User: This site on a glutaredoxin domain-containing protein mixes acidic, basic and polar side chains with a few hydrophobic ones, across loops and helices. How can an antibody Fv repay the cost of stripping water from such a surface?

Target: MKVEIYGKENCPHCKNAVQLCEMRGLEYYYYDVSDQETGMELITELTNRIGTRPKSVPQIFIDNQHVGGYTQFHCALDAARNM

Starting Fv: VH: QVQLVQSGAEVKKPGASVKVSCKASGYTLTDYKIHWVRQAPGQGLEWMGYIDPSNGKTKYNEKFRGKATMTSDTSASTAYMELSSLRSDDTAVYYCARFDFLLWVLDYWGQGTTVTVSS VL: DIVMTQSPSTLSASVGDRVTITCKASQDVKIYLAWYQQKPGKAPKLLISDATSLQSGVPSRFSGSGSGTEFTLTISSLQPDDFATYFCQQLYGFPYTFGQGTKLEIK

Reply: In general, by matching its shape and supplying new polar partners. All structures and binding effects here are computed, not measured, with each verdict resting on a model's assessment of the interface. Numbering runs sequentially along each chain; antibody residues are marked heavy or light, and the rest are the target's. Each candidate is built on and compared with the best design so far, the reference.

User: Heavy S54, in CDR-H2, only grazes E9 and N10. Is heavy S54Y likely to harm binding?

Reply: No, it is predicted to help, and this becomes the reference. Tyrosine lies against both loop residues, probably covering surface that serine can hardly reach.

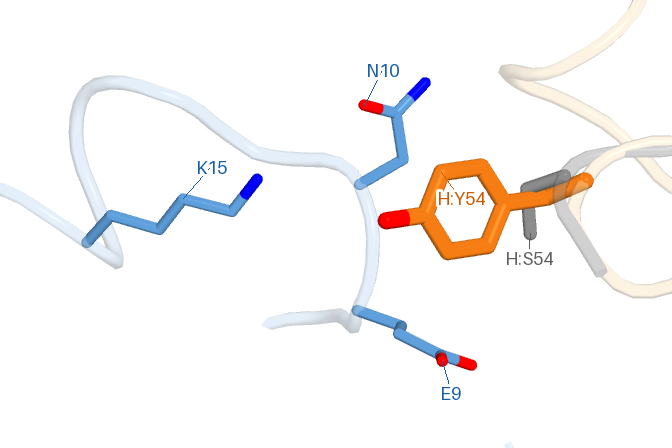
Heavy S54Y near E9, N10 and K15, with the old side chain gray, the new one orange and target residues blue. Only one of the repeated predictions is pictured each time, with dashes for its possible hydrogen bonds; the discussion ignores those that don't recur across predictions.

User: Heavy K33, in CDR-H1, hydrogen-bonds to the S34 backbone and touches Q36. Would binding suffer with heavy K33Q?

Reply: Yes, severely in the prediction. Glutamine keeps both contacts and adds a hydrogen bond to Q36, so contacts don't explain it. The lost positive charge may matter.

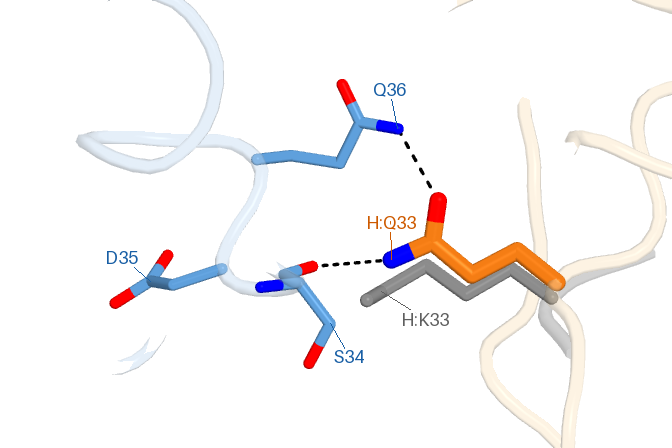
Heavy K33Q beside S34, D35 and Q36.

User: Heavy W104, in CDR-H3, rests on Q36, G39 and M40. After heavy W104Q, is binding more or less avid?

Reply: Less avid, the model suggests. Glutamine bonds to the V33 and M40 backbones and touches G39, M40 and I43, but two light-chain contacts with M40 disappear. Polar bonds apparently cannot replace the broad ring.

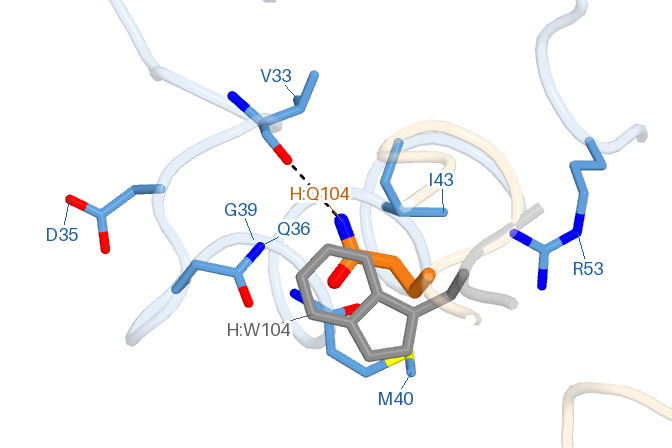
Heavy W104Q among V33, Q36, G39, M40 and I43.

User: Heavy L103 bonds to R53 through its backbone, and light Y92, in CDR-L3, leans on M40. Are heavy L103I and light Y92N together likely to hurt?

Reply: No, they are predicted to be neutral, so the reference stays. Isoleucine rests against R53 without that bond, and asparagine only skims M40. Neither original contact seems essential, though the effects could cancel.

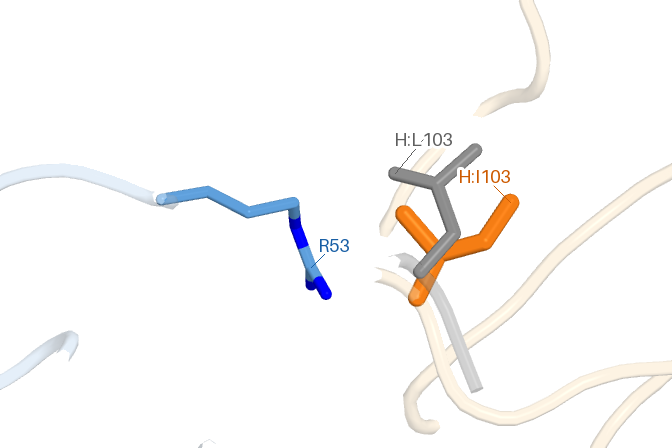
Heavy L103I beside R53.

User: Would binding suffer if light Y92R replaced that tyrosine against M40?

Reply: No, predicted binding improves, and the substitution is kept. Arginine also lies against M40, so the contacts give no clear reason. Its charge may suit neighbouring E41.

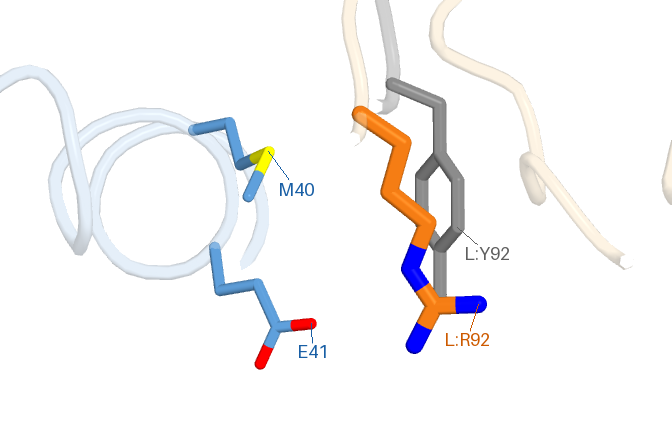
Light Y92R near M40 and E41.

User: Heavy F101 nestles among K8, V33, S34 and V57, while light D50, in CDR-L2, forms a salt bridge with R53. Do heavy F101N and light D50Y make binding more or less avid?

Reply: Less avid, by the prediction. Asparagine bonds to the V33 backbone and touches S34, while tyrosine meets I43 and R53. Salt bridges to R53 and K8 vanish, as do the CDR-H3 backbone bonds to R53. Either substitution could be responsible.

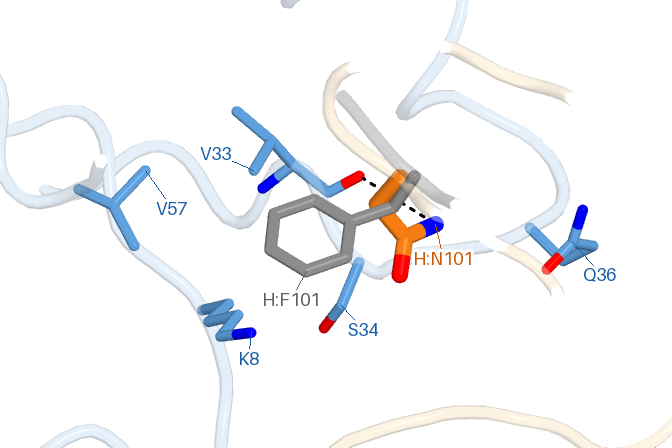
Heavy F101N among K8, V33, S34 and V57.

User: Is heavy L103I alone likely to be harmful, given leucine's backbone bond to R53?

Reply: No, it is expected to be neutral and is not kept. Packing against R53 again replaces the bond, apparently an even trade.

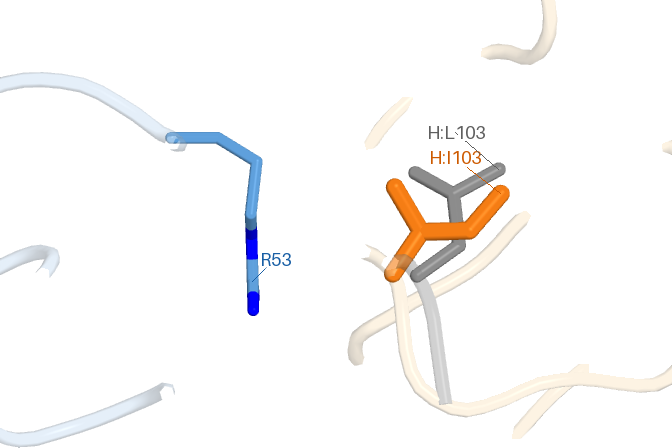
Heavy L103I next to R53.

User: Light Y96, in CDR-L3, touches Q36 and hydrogen-bonds to its backbone and side chain. Would light Y96F make binding suffer?

Reply: Yes, modelled binding weakens. Phenylalanine hardly reaches Q36. Although heavy H35 picks up a bond to that residue, the missing hydroxyl probably costs more.

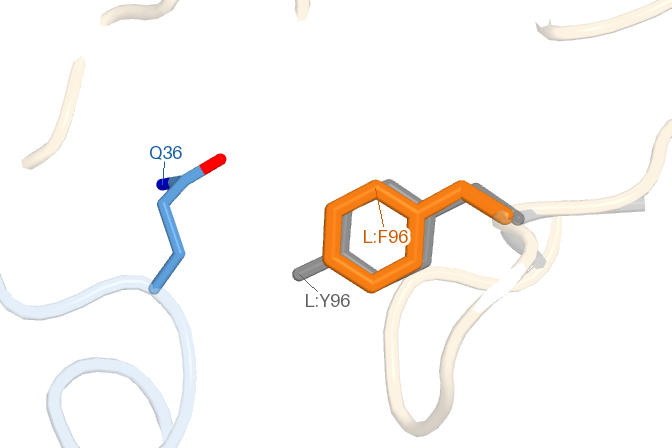
Light Y96F beside Q36.

User: Heavy Y50, in CDR-H2, also sits against Q36. Is binding tighter or looser after heavy Y50H?

Reply: Looser, the model indicates. Histidine still touches Q36, leaving the cause unclear; a smaller, more polar ring may cover it less well.

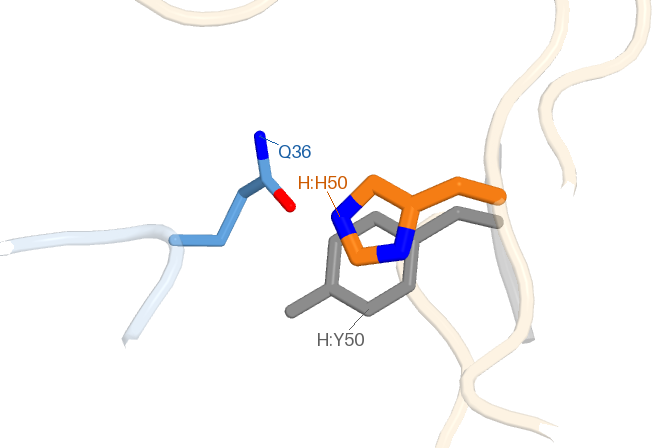
Heavy Y50H beside Q36.

User: Heavy F101 contacts K8, V33, S34 and V57; light Y32, in CDR-L1, touches M40 and bonds to T44. Are heavy F101L and light Y32F likely to do harm?

Reply: Yes, harm is predicted. Leucine loses V57, phenylalanine loses the T44 bond, and the salt bridge from heavy D31 to K8 breaks. Reduced bulk and the absent hydroxyl may both contribute.

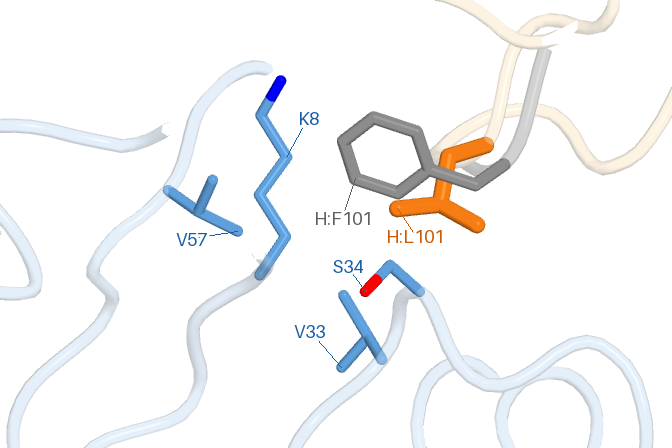
Heavy F101L among K8, V33, S34 and V57.

User: Heavy L103 has its backbone bond to R53, and light F94, in CDR-L3, rests on Q36. Would binding suffer with heavy L103E plus light F94L?

Reply: No, it is expected to improve, and both carry forward. Glutamate keeps the backbone bond and adds a salt bridge to R53, while leucine only brushes Q36 and E37. Among other shifts, heavy H35 bonds to Q36, heavy Y54 bonds to K15, and light R92 leaves M40. The new charge pair is a plausible cause, but this candidate doesn't isolate it.

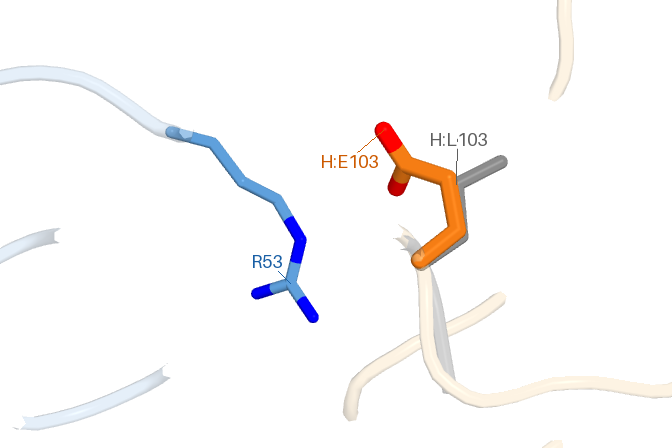
Heavy L103E beside R53.

User: Light I31, in CDR-L1, scarcely meets T44. After light I31K, does the Fv bind more or less avidly?

Reply: More avidly in the model, making this the reference. Lysine settles against T44, and light Y32 gains a bond to E41. The closer fit to the helix seems to outweigh having positive R53 nearby.

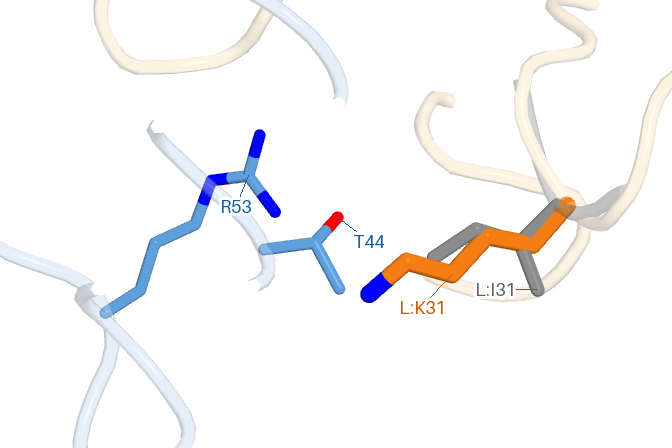
Light I31K near T44 and R53.

User: Light K30 lies against E41 and forms a salt bridge with it. Is light K30R likely to be harmful?

Reply: No, predicted binding holds steady, and lysine stays. Arginine makes the same contacts, suggesting that either cation serves.

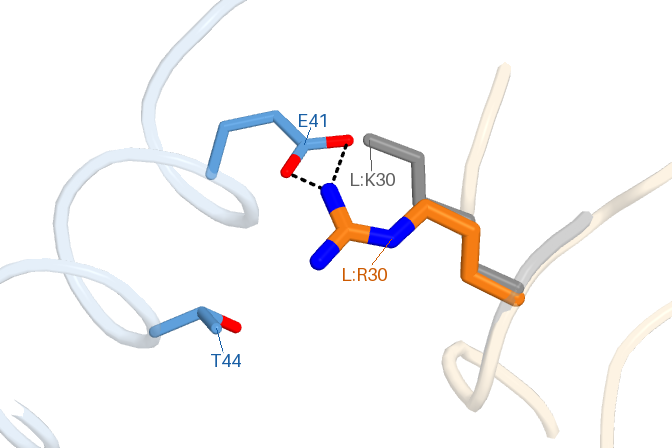
Light K30R near E41 and T44.

User: In the current reference, light R92 has a salt bridge to E41. Would binding suffer with light R92W?

Reply: Yes, a large drop is predicted. Tryptophan lies on M40 instead, and heavy-chain bonds to Q36 and K15 disappear. Hydrophobic contact seems a poor exchange for the charge pair.

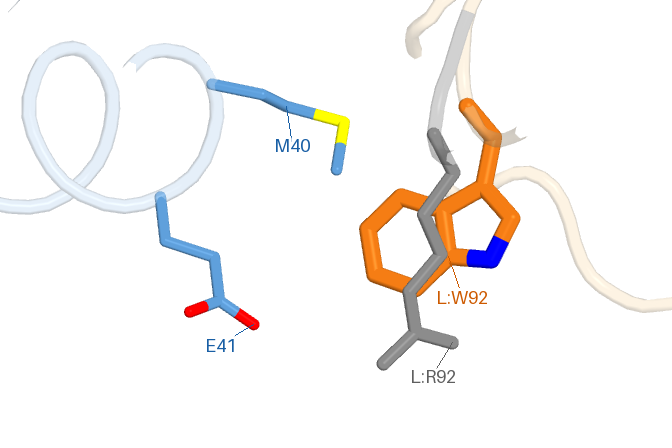
Light R92W near M40 and E41.

User: Light Y96 now hydrogen-bonds only to the backbone of Q36. After light Y96L, is binding more or less avid?

Reply: Less avid, as modelled. Leucine finds no lasting contact with the target, and light L94 slips off E37. As with phenylalanine here, the likely cost is the hydroxyl that reaches Q36.

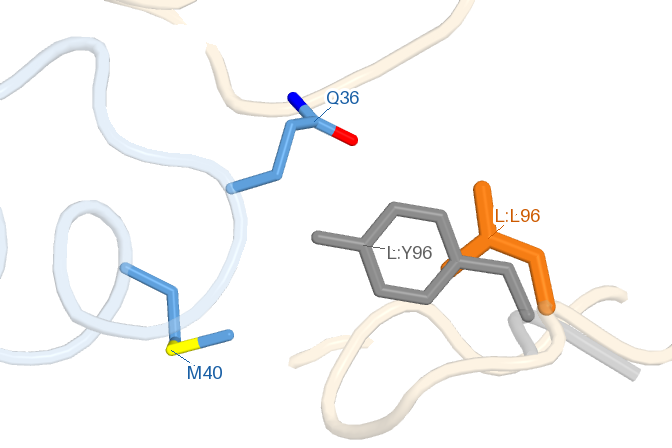
Light Y96L near Q36 and M40.

User: Is light R92T, replacing the arginine paired with E41, likely to harm binding?

Reply: Yes, the predicted harm is large. Threonine touches M40 without forming the bridge, and light-chain contacts with T44 and E37 fall away. Since large and small uncharged replacements both fare badly, charge is the likely factor, which also fits arginine's advantage over tyrosine.

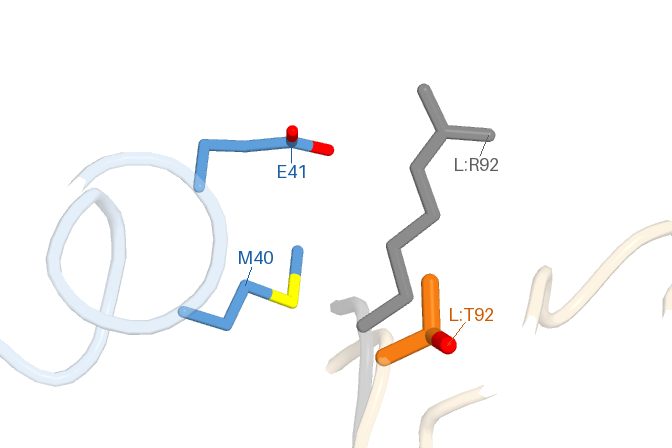
Light R92T near M40 and E41.

User: Heavy E103 holds R53 through a backbone hydrogen bond and a salt bridge. If heavy E103I were made, would binding suffer?

Reply: Yes, computed binding falls sharply. Isoleucine leans on R53 but makes neither polar interaction, and light L94 loses touch with E37. Because isoleucine and leucine perform alike here in an earlier comparison, this suggests that glutamate supplies the gain seen when it arrives with light F94L.

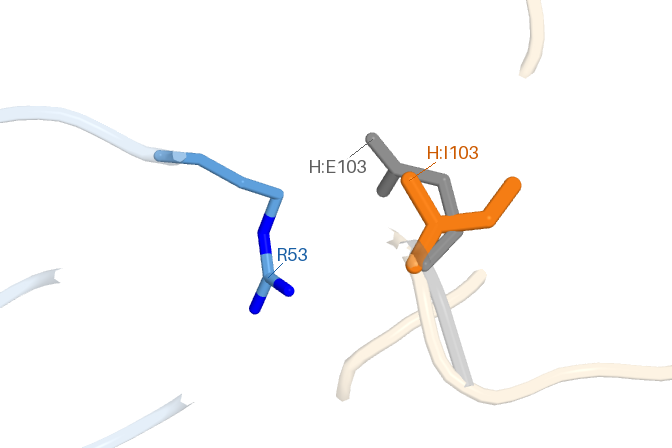
Heavy E103I beside R53.

User: Heavy W104 still covers Q36, G39 and M40. Does the Fv bind more or less avidly after heavy W104F?

Reply: Far less avidly, the prediction says. Phenylalanine touches the same residues, so its own contacts don't account for the drop. However, light Y32 loses its bond to the M40 backbone, as it does with heavy W104Q. The larger indole may help seat the light chain against the helix.

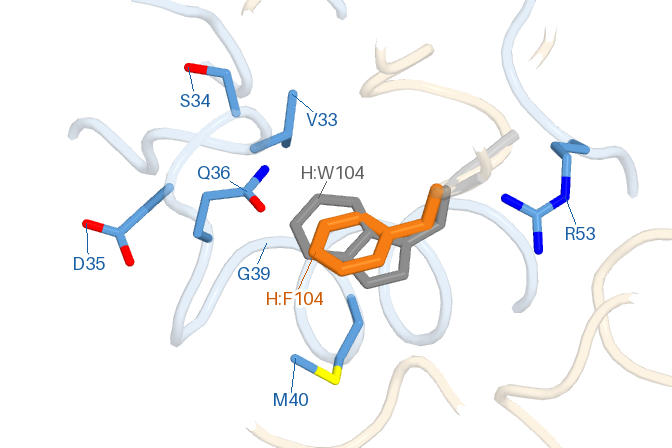
Heavy W104F among Q36, G39 and M40.

User: Which candidate ranks best overall?

Reply: The one carrying heavy S54Y and L103E with light I31K, Y92R and F94L. It is predicted to bind far better than the starting Fv, with a confidently modelled interface.

Final Fv: VH: QVQLVQSGAEVKKPGASVKVSCKASGYTLTDYKIHWVRQAPGQGLEWMGYIDPYNGKTKYNEKFRGKATMTSDTSASTAYMELSSLRSDDTAVYYCARFDFLEWVLDYWGQGTTVTVSS VL: DIVMTQSPSTLSASVGDRVTITCKASQDVKKYLAWYQQKPGKAPKLLISDATSLQSGVPSRFSGSGSGTEFTLTISSLQPDDFATYFCQQLRGLPYTFGQGTKLEIK

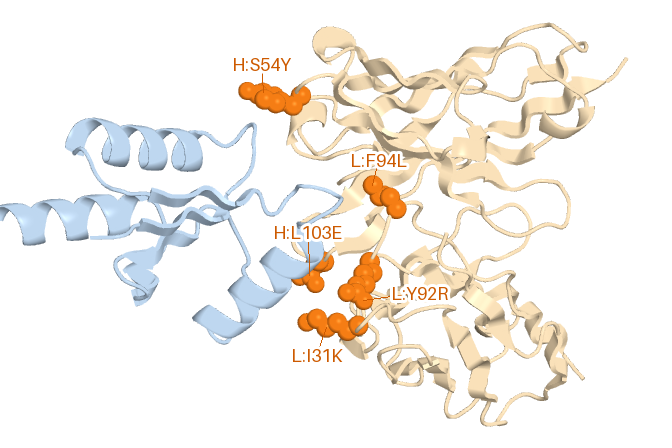
The whole final complex, with the target pale blue, the Fv pale orange and side chains that differ from the start as orange spheres.

User: What does this target want from a binder?

Reply: The predictions favor complementary charges around an aromatic centre. R53 is best met by glutamate at heavy position 103, alongside light D50. E41 suits arginine at light position 92 and either lysine or arginine at light position 30. Lysine is also preferred at heavy position 33, beside S34, for reasons the contacts leave open.

Around Q36, G39 and M40, the model favors the broad ring of heavy W104, the tyrosine at heavy position 50 and the hydroxyl of light Y96. At the edges it rewards side chains long enough to reach the surface: heavy Y54 against E9 and N10, and light K31 against T44. Heavy F101, light Y32 and light D50 look worth keeping, though each is changed only as part of a pair.

The predictions argue against neutralizing heavy K33, heavy E103 or light R92, shrinking the central aromatics, or removing the hydroxyl that meets Q36, even when a replacement brings new contacts of its own.